# Shaping a minibinder against a Kordiimonas heme NO-binding domain

The target is a heme NO-binding domain-containing protein from Kordiimonas, possibly just one domain of it. The site is a helical stretch near its N-terminus, together with the loop that follows.

Target sequence: MKGIVFTEFLSMVDEVFSPLVTEEIILACDLKTGGAYTSVGTYDYKELVALVVALSKRTETPVSQLVKAFGEYLFFALVKNFPEHIDTNQDIFSFLESIEDYIHIEVKKLYPDAQLPTIACEQPQNGTLLFDYKSRCPFADLAEGLITACAEHFKVAVSITREKVCETGTSATFMIQKMA

Starting binder, 72 residues: SREEVERRYEEHKRKLEEYARKIGMSLEDILEKAERDLDKMMEFLRKYFPEKKVKEFARHFNFYQSYEKYLQ

Backbone model:
């Protein structure tokens, strides 16, 4: 998992809660990194899981809610840092369909060792997208948060439901429907 | 609390001062270099410290910056 995911998570904790909470969750975890991440580094996703679990306990907030909120936060951080890949003249479904064949390819050019989810999309009918998410990491809730913020960015009201739920969170099929 | 944030800020500052002293730099110089490029600063510190201490520096620097921003 790329270090930017960790640095953005810790930034979210600073902003949403406080740096006291950030230090507390890092100290509560026995992390190999000690909580010191660089944006270009690659780290074990299990450290993020540990940090989220510690945050959940500290704030009495469900893990799924925190992970989804982080997905929403992370999307806007990506827009800010990489606007050329997310902005302009795209329909939300066209953008989501481009993730596997365009966005992931561009990310791999910049970060050849990036570990990215597998995305497959299908439009079974007008106004509906099936978004199939698969990853080694248990972050289906993160993907939902990213999609939610993506819809907000494109200013499109959508409903998002899961057609299939994986107990470990390593896969999900999201049904995304544009609303009137 | 703000008092606890100030206490933690000074603790991390003091730790960073220890690093600066051991390599013959001022706190201001080490902070300026770390703000410019933390990865480059960590690589420089690997010449003087074991990896564990270099990672501890990065943690202290990151918290120092987070607390400073909060106190502004």
């Amino acid at each position: 998992m790329k270090g930017i995911v960790f640095t953005e998570f810790l930034s979210m904790v600073d902003e949403v809660f406080s740096p006291l909470v950030t230090e507390e969750i890092i100290l509560a975890c026995d992390l190999k990194t000690g909580g010191a991440y660089t944006s270009v580094g690659t780290y074990d996703y299990k450290e993020l899981v540990a940090l989220v679990v510690a945050l959940s306990k500290r704030t009495e907030t469900p893990v799924s809610q925190l992970v989804k909120a982080f997905g929403e936060y992370l999307f806007f951080a990506l827009v800010k840092n990489f606007p050329e890949h997310i902005d302009t003249n795209q329909d939300i479904f066209s953008f989501l369909e481009s993730i596997e064949d365009y966005i992931h390819i561009e990310v791999k050019k910049l970060y050849p060792d990036a570990q990215l989810p597998t995305i497959a999309c299908e439009q079974p009918q007008n106004g509906t997208l099936l978004f199939d998410y698969k990853s080694r990491c248990p972050f289906a809730d993160l993907a939902e948060g990213l999609i939610t913020a993506c819809a907000e960015h494109f200013k499109v009201a959508v409903s998002i439901t899961r057609e299939k739920v994986c107990e470990t969170g390593t896969s999900a099929t999201f049904m995304i429907q544009k609303m009137a | 609390s703000r008092e606890e944030v100030e206490r933690r800020y000074e603790e991390h500052k003091r730790k960073l001062e220890e690093y600066a002293r051991k390599i013959g730099m001022s706190l201001e110089d080490i902070l300026e270099k770390a703000e410019r490029d933390l990865d480059k600063m960590m690589e420089f510190l690997r010449k003087y410290f074991p990896e564990k201490k270099v990672k501890e520096f990065a943690r202290h620097f990151n918290f120092y910056q987070s607390y400073e921003k909060y106190l502004q």

All structures and outcomes here are computed, not measured, with each effect judged by comparing predicted interfaces.

At the start, binder helix 1 rests E4, V5 and R8 on the target's L20, while R8 and H12 reach its E23. Helix 4 supplies most other contacts. Each step swaps one or two binder residues in the running best, initially the starting design.

## The target's helical face and adjoining loop

Do K55E and Y67F together improve predicted complementarity with the target? No, modelled binding worsens, and the pair is dropped. On helix 4, K55 only grazes the target's K32, T33 and A36, while Y67 lies against P19 and L20 and hydrogen-bonds to E23. Phenylalanine lacks the hydroxyl for that bond, and glutamate brings negative charge toward an acidic site. Either could matter, but the variant cannot be placed reliably.

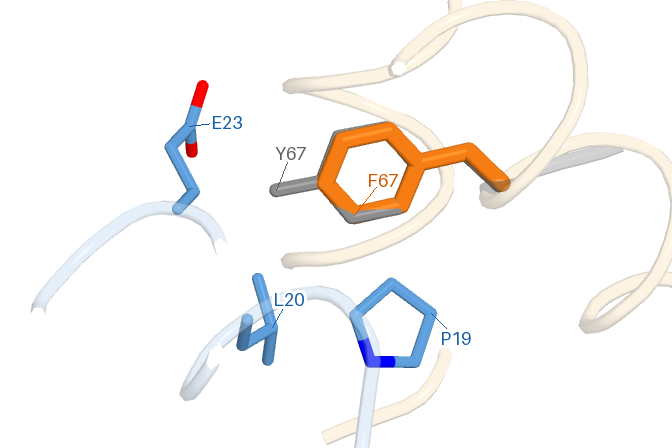
Y67F beside the target's P19, L20 and E23, with the old side chain gray, the new one orange and target residues blue. Dashes in these pictures mark polar contacts in a single prediction; the discussion ignores those that don't recur across predictions.

Is K55F expected to enhance or reduce affinity? It is expected to do neither, so K55 stays. The ring settles against the target's T33, replacing lysine's faint touches along the loop. A little nonpolar contact here apparently adds nothing appreciable.

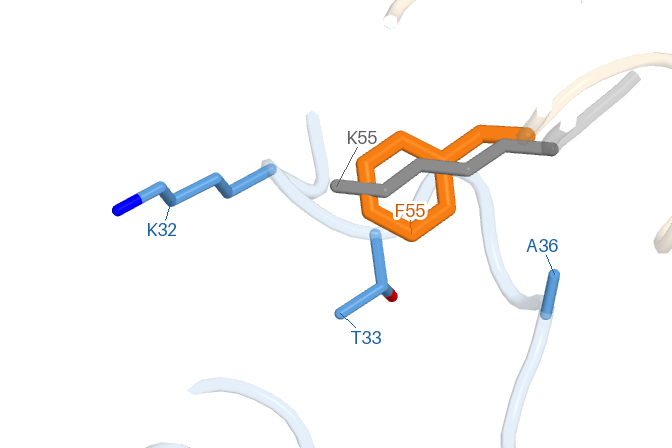
K55F beside the target's K32, T33 and A36.

Does F63V sort as a stronger binder, a weaker one or no change? It is predicted to be weaker and is set aside. F63, midway along helix 4, covers the target's T22, E23 and I26. The variant has no dependable pose, but valine may be too short to reach that surface, and its branching near the backbone suits helices poorly.

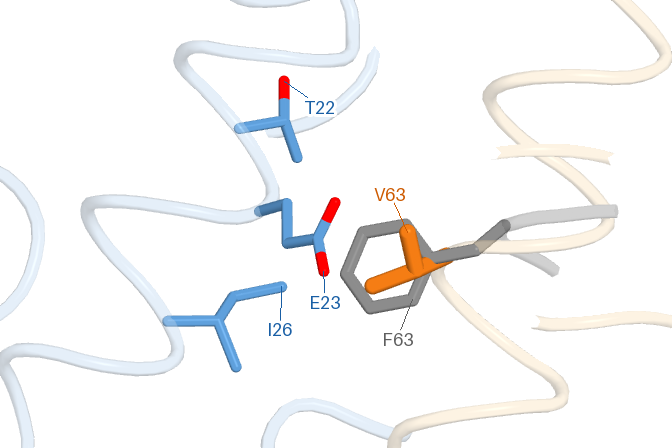
F63V beside the target's T22, E23 and I26.

How does H12Y affect the predicted favourability of binding? It is essentially unaffected, and H12 remains. Tyrosine preserves this helix 1 position's hydrogen bond to the target's E23 and also leans against that residue. Meanwhile, the binder's R8 loses contact with L20 and its F63 with T22, so gains and losses may cancel.

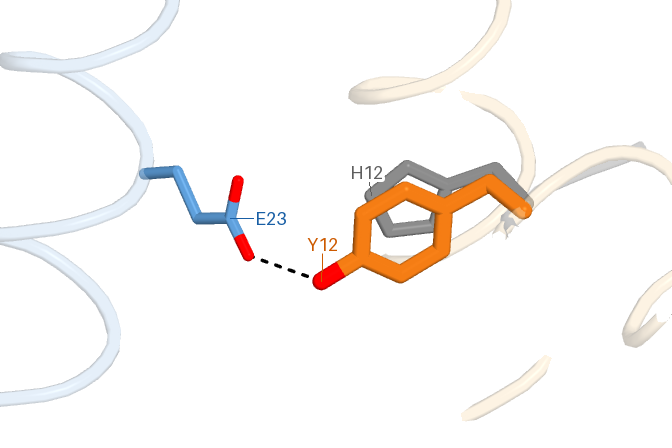
H12Y beside the target's E23.

## Along the binder's helix 4

Is binding lost with N62D and Y70S? Yes, predicted binding declines sharply, and neither swap is kept. N62 only brushes the target's Y37, whereas Y70 rests on P19. Serine cannot replace a ring's broad contact with proline, and aspartate adds negative charge. With two swaps and an uncertain pose, the loss cannot be assigned to either.

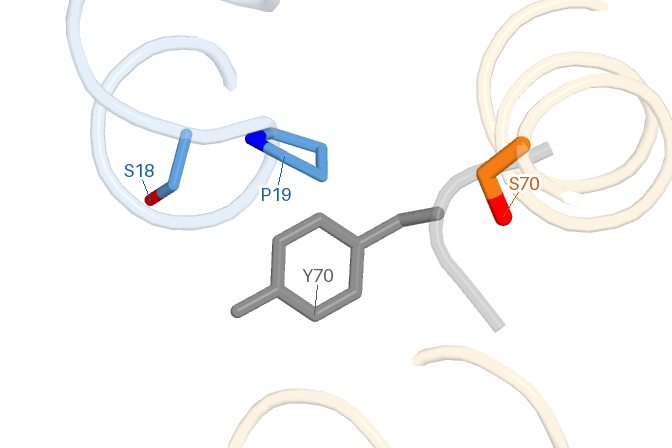
Y70S, laid onto the earlier design's pose, beside the target's S18 and P19.

Does S66R hurt binding? No, it is predicted to help, and this becomes the running best. Serine hydrogen-bonds to the target's D14, but arginine both lies against it and forms a salt bridge, a plausible source of the gain. The binder's R59 also picks up a salt bridge to E23 and contact with L27, and Y67 nestles against E23. Its D39 loses touch with T38.

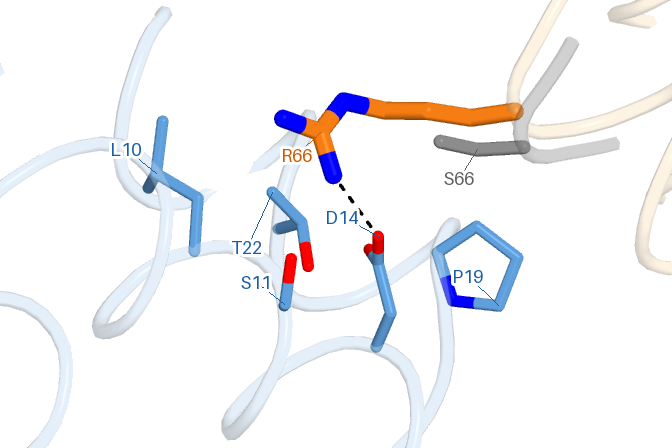
S66R beside the target's L10, S11, D14, P19 and T22.

Does F63Y improve the modelled fit to the target? No, predicted binding worsens, so F63 stays. The swap adds only a hydroxyl to the ring covering the target's T22, E23 and I26. That group may crowd the surface or be buried without a partner, though the pose is too uncertain to tell.

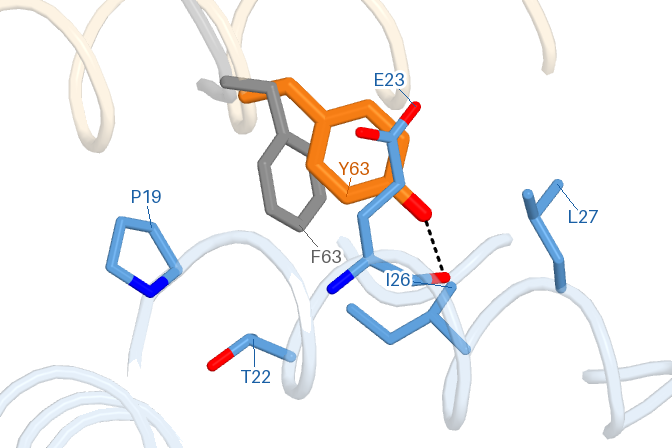
F63Y beside the target's P19, T22, E23, I26 and L27.

Are R59Q and R66Q together expected to enhance or reduce affinity? They are expected to reduce it, and both arginines are retained. R59 pairs with the target's E23 and touches L27, while R66 pairs with D14. Neutral glutamine can form neither salt bridge, which probably contributes. No trustworthy pose emerges, and the two swaps' effects cannot be separated.

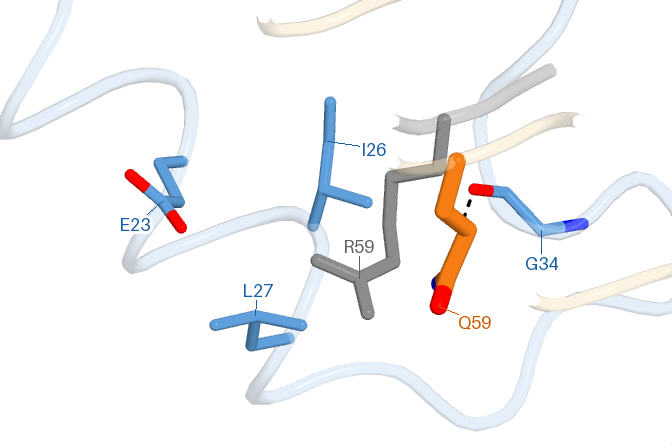
R59Q beside the target's E23, I26, L27 and G34.

Do K55R and F63L together make a stronger binder, a weaker one or no difference? The prediction is a stronger binder, and both enter the running best. K55 by now hydrogen-bonds to the backbone of the target's K32, whereas arginine lies against K32 and forms a salt bridge with D30. Leucine keeps phenylalanine's contact with E23 but gives up T22 and I26.

Nearby, the binder's R59 gains contact with I26 and loses its E23 salt bridge, N62 bonds to the G35 backbone, and R66 reaches L10. Helix 4 may be seating itself better, but neither swap can be credited alone.

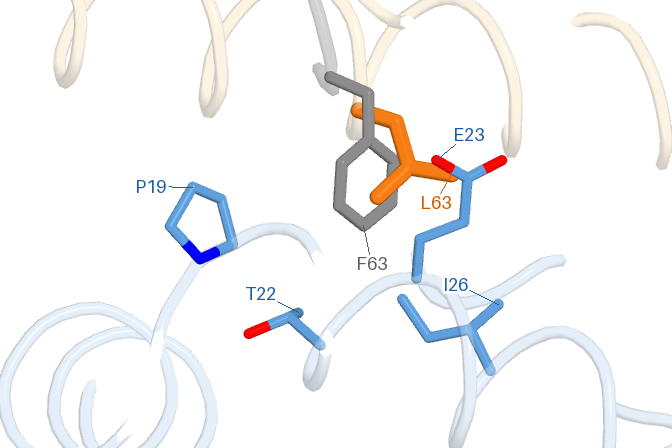
F63L beside the target's P19, T22, E23 and I26.

What does Y70Q do to the computed favourability of binding? It falls steeply, and Y70 stays. The tyrosine, near the end of helix 4, rests on the target's P19, and without it the binder has no convincing placement. Aromatic faces stack well on proline, which flexible, polar glutamine presumably cannot imitate. This also suggests that Y70S contributes to the earlier loss.

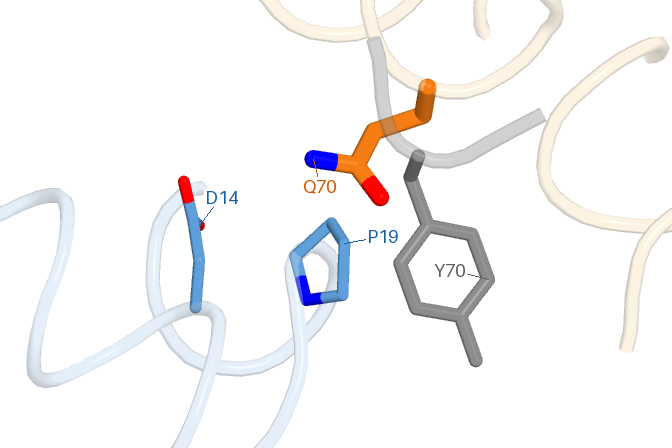
Y70Q beside the target's D14 and P19.

## The target's loop backbone and the surface around E23

Is binding lost with M42R? No, a large gain is predicted, and the variant becomes the running best. M42, on helix 3, has no consistent contact with the target. Arginine hydrogen-bonds to the backbone of the target's T33 and A36, while the binder's L38 gains contact with A36 and R66 with D14. A long side chain tipped with hydrogen-bond donors suits exposed loop carbonyls and probably anchors helix 3.

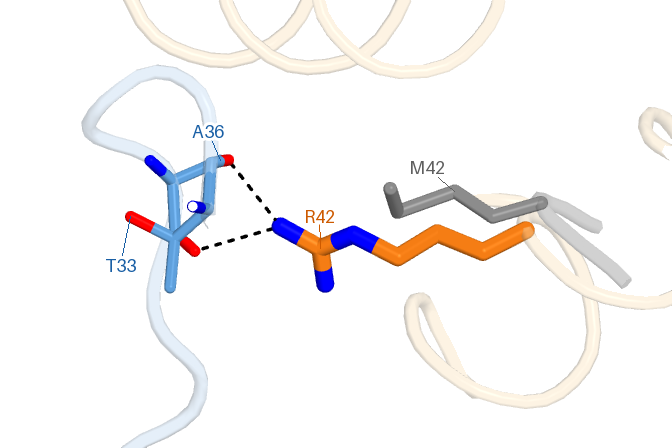
M42R beside the target's T33 and A36.

Do R8I and R55L hurt binding? Yes, they are predicted to hurt it badly, and both are discarded. R8, on helix 1, lies on the target's L20 and forms a salt bridge with E23. R55 now rests against K32 and bonds to its backbone. The nonpolar replacements can make neither polar link, but without a reliable pose or separate swaps, each one's share is unknown.

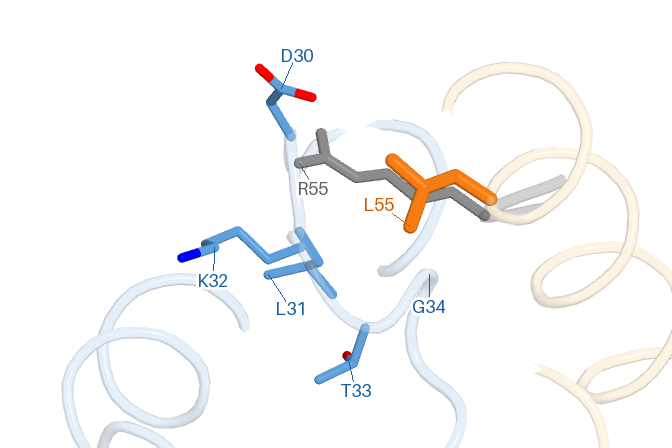
R55L, laid onto the earlier design's pose, beside the target's D30, L31, K32, T33 and G34.

Does H12F improve predicted complementarity at the interface? No, modelled binding worsens, and H12 is kept. Phenylalanine touches the target's E23 but cannot hydrogen-bond to it, and the binder's R8 slips off L20. H12Y, on an earlier design, loses that same R8 contact yet keeps the hydrogen bond and holds level. The missing donor is therefore the likelier cause.

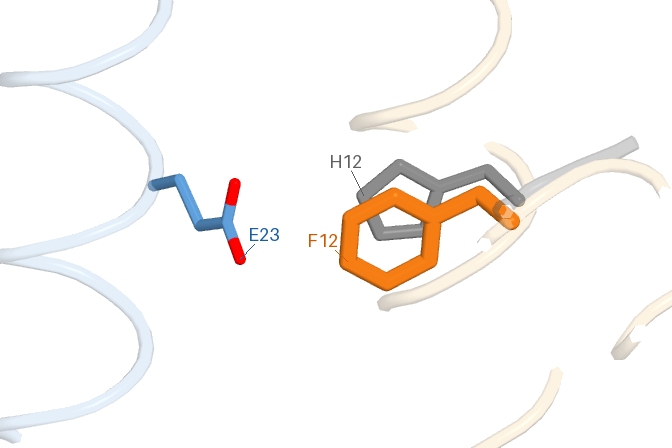
H12F beside the target's E23.

Are R42M and L63Q expected to raise or lower affinity? They are expected to lower it greatly, so neither is adopted. Methionine gives up the bonds to the target's T33 and A36 backbone and merely skims T38, while glutamine touches E23 as leucine does. The binder's L38, R55 and R59 lose contact with A36, K32 and I26, respectively. In exchange, D39 touches and bonds to T38, and R55 meets T33. Undoing M42R could explain the drop by itself, leaving the effect of L63Q unclear.

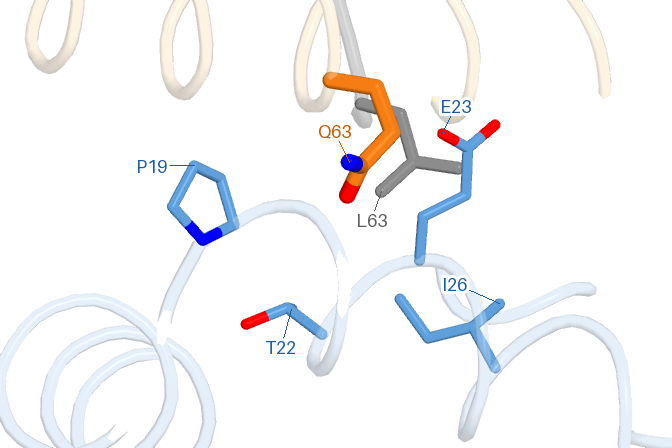
L63Q beside the target's P19, T22, E23 and I26.

Is N62R a stronger binder, a weaker one or no change? No real change is predicted, and N62 stays. Both side chains rest on the target's A36, but arginine trades the G35 backbone bond for bonds to the Y37 backbone and to T38. The binder's R66 gains T22 while L38 loses A36, so the exchange appears roughly even.

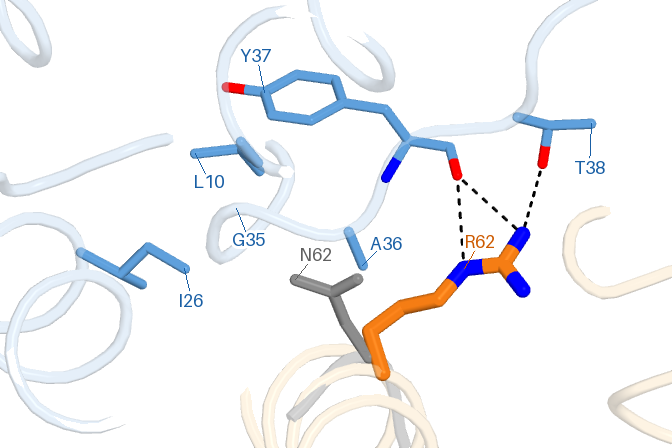
N62R beside the target's L10, I26, G35, A36, Y37 and T38.

## What the target wants from a binder

The best design overall carries M42R, K55R, F63L and S66R. It has a confidently modelled interface and is predicted to bind far better than the start.

Final sequence: SREEVERRYEEHKRKLEEYARKIGMSLEDILEKAERDLDKMREFLRKYFPEKKVREFARHFNLYQRYEKYLQ

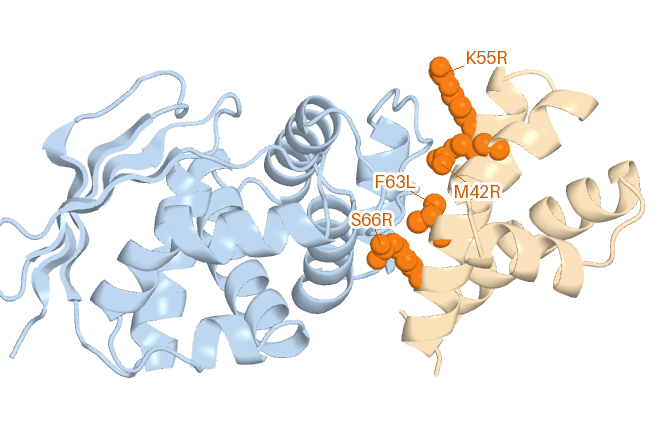
The whole final complex, with the target pale blue, the binder pale orange and side chains that differ from the start as orange spheres.

The predictions favor long, positively charged donors facing the target's loop backbone and acidic residues. The clearest cases are binder R42, bonding to T33 and A36, and R66, pairing with D14. R55 at K32 and R8 at E23 fit this pattern, although the evidence for them comes from paired swaps. Arginine is no universal improvement, since asparagine does about as well at binder position 62.

On the target's helical face, the predictions favor an aromatic ring at binder position 70 against P19 and a hydrogen-bond donor, histidine or tyrosine, at 12 for E23. Y67 bridges P19, L20 and E23, and R59 lies across I26 and L27, though neither is tested alone. Position 63 appears to suit a nonpolar side chain of the right shape, either phenylalanine or, alongside R55, leucine.

The predictions argue against valine or tyrosine at 63, phenylalanine at 12, a nonaromatic polar residue at 70, and stripping out the arginines that face the loop and the acidic residues.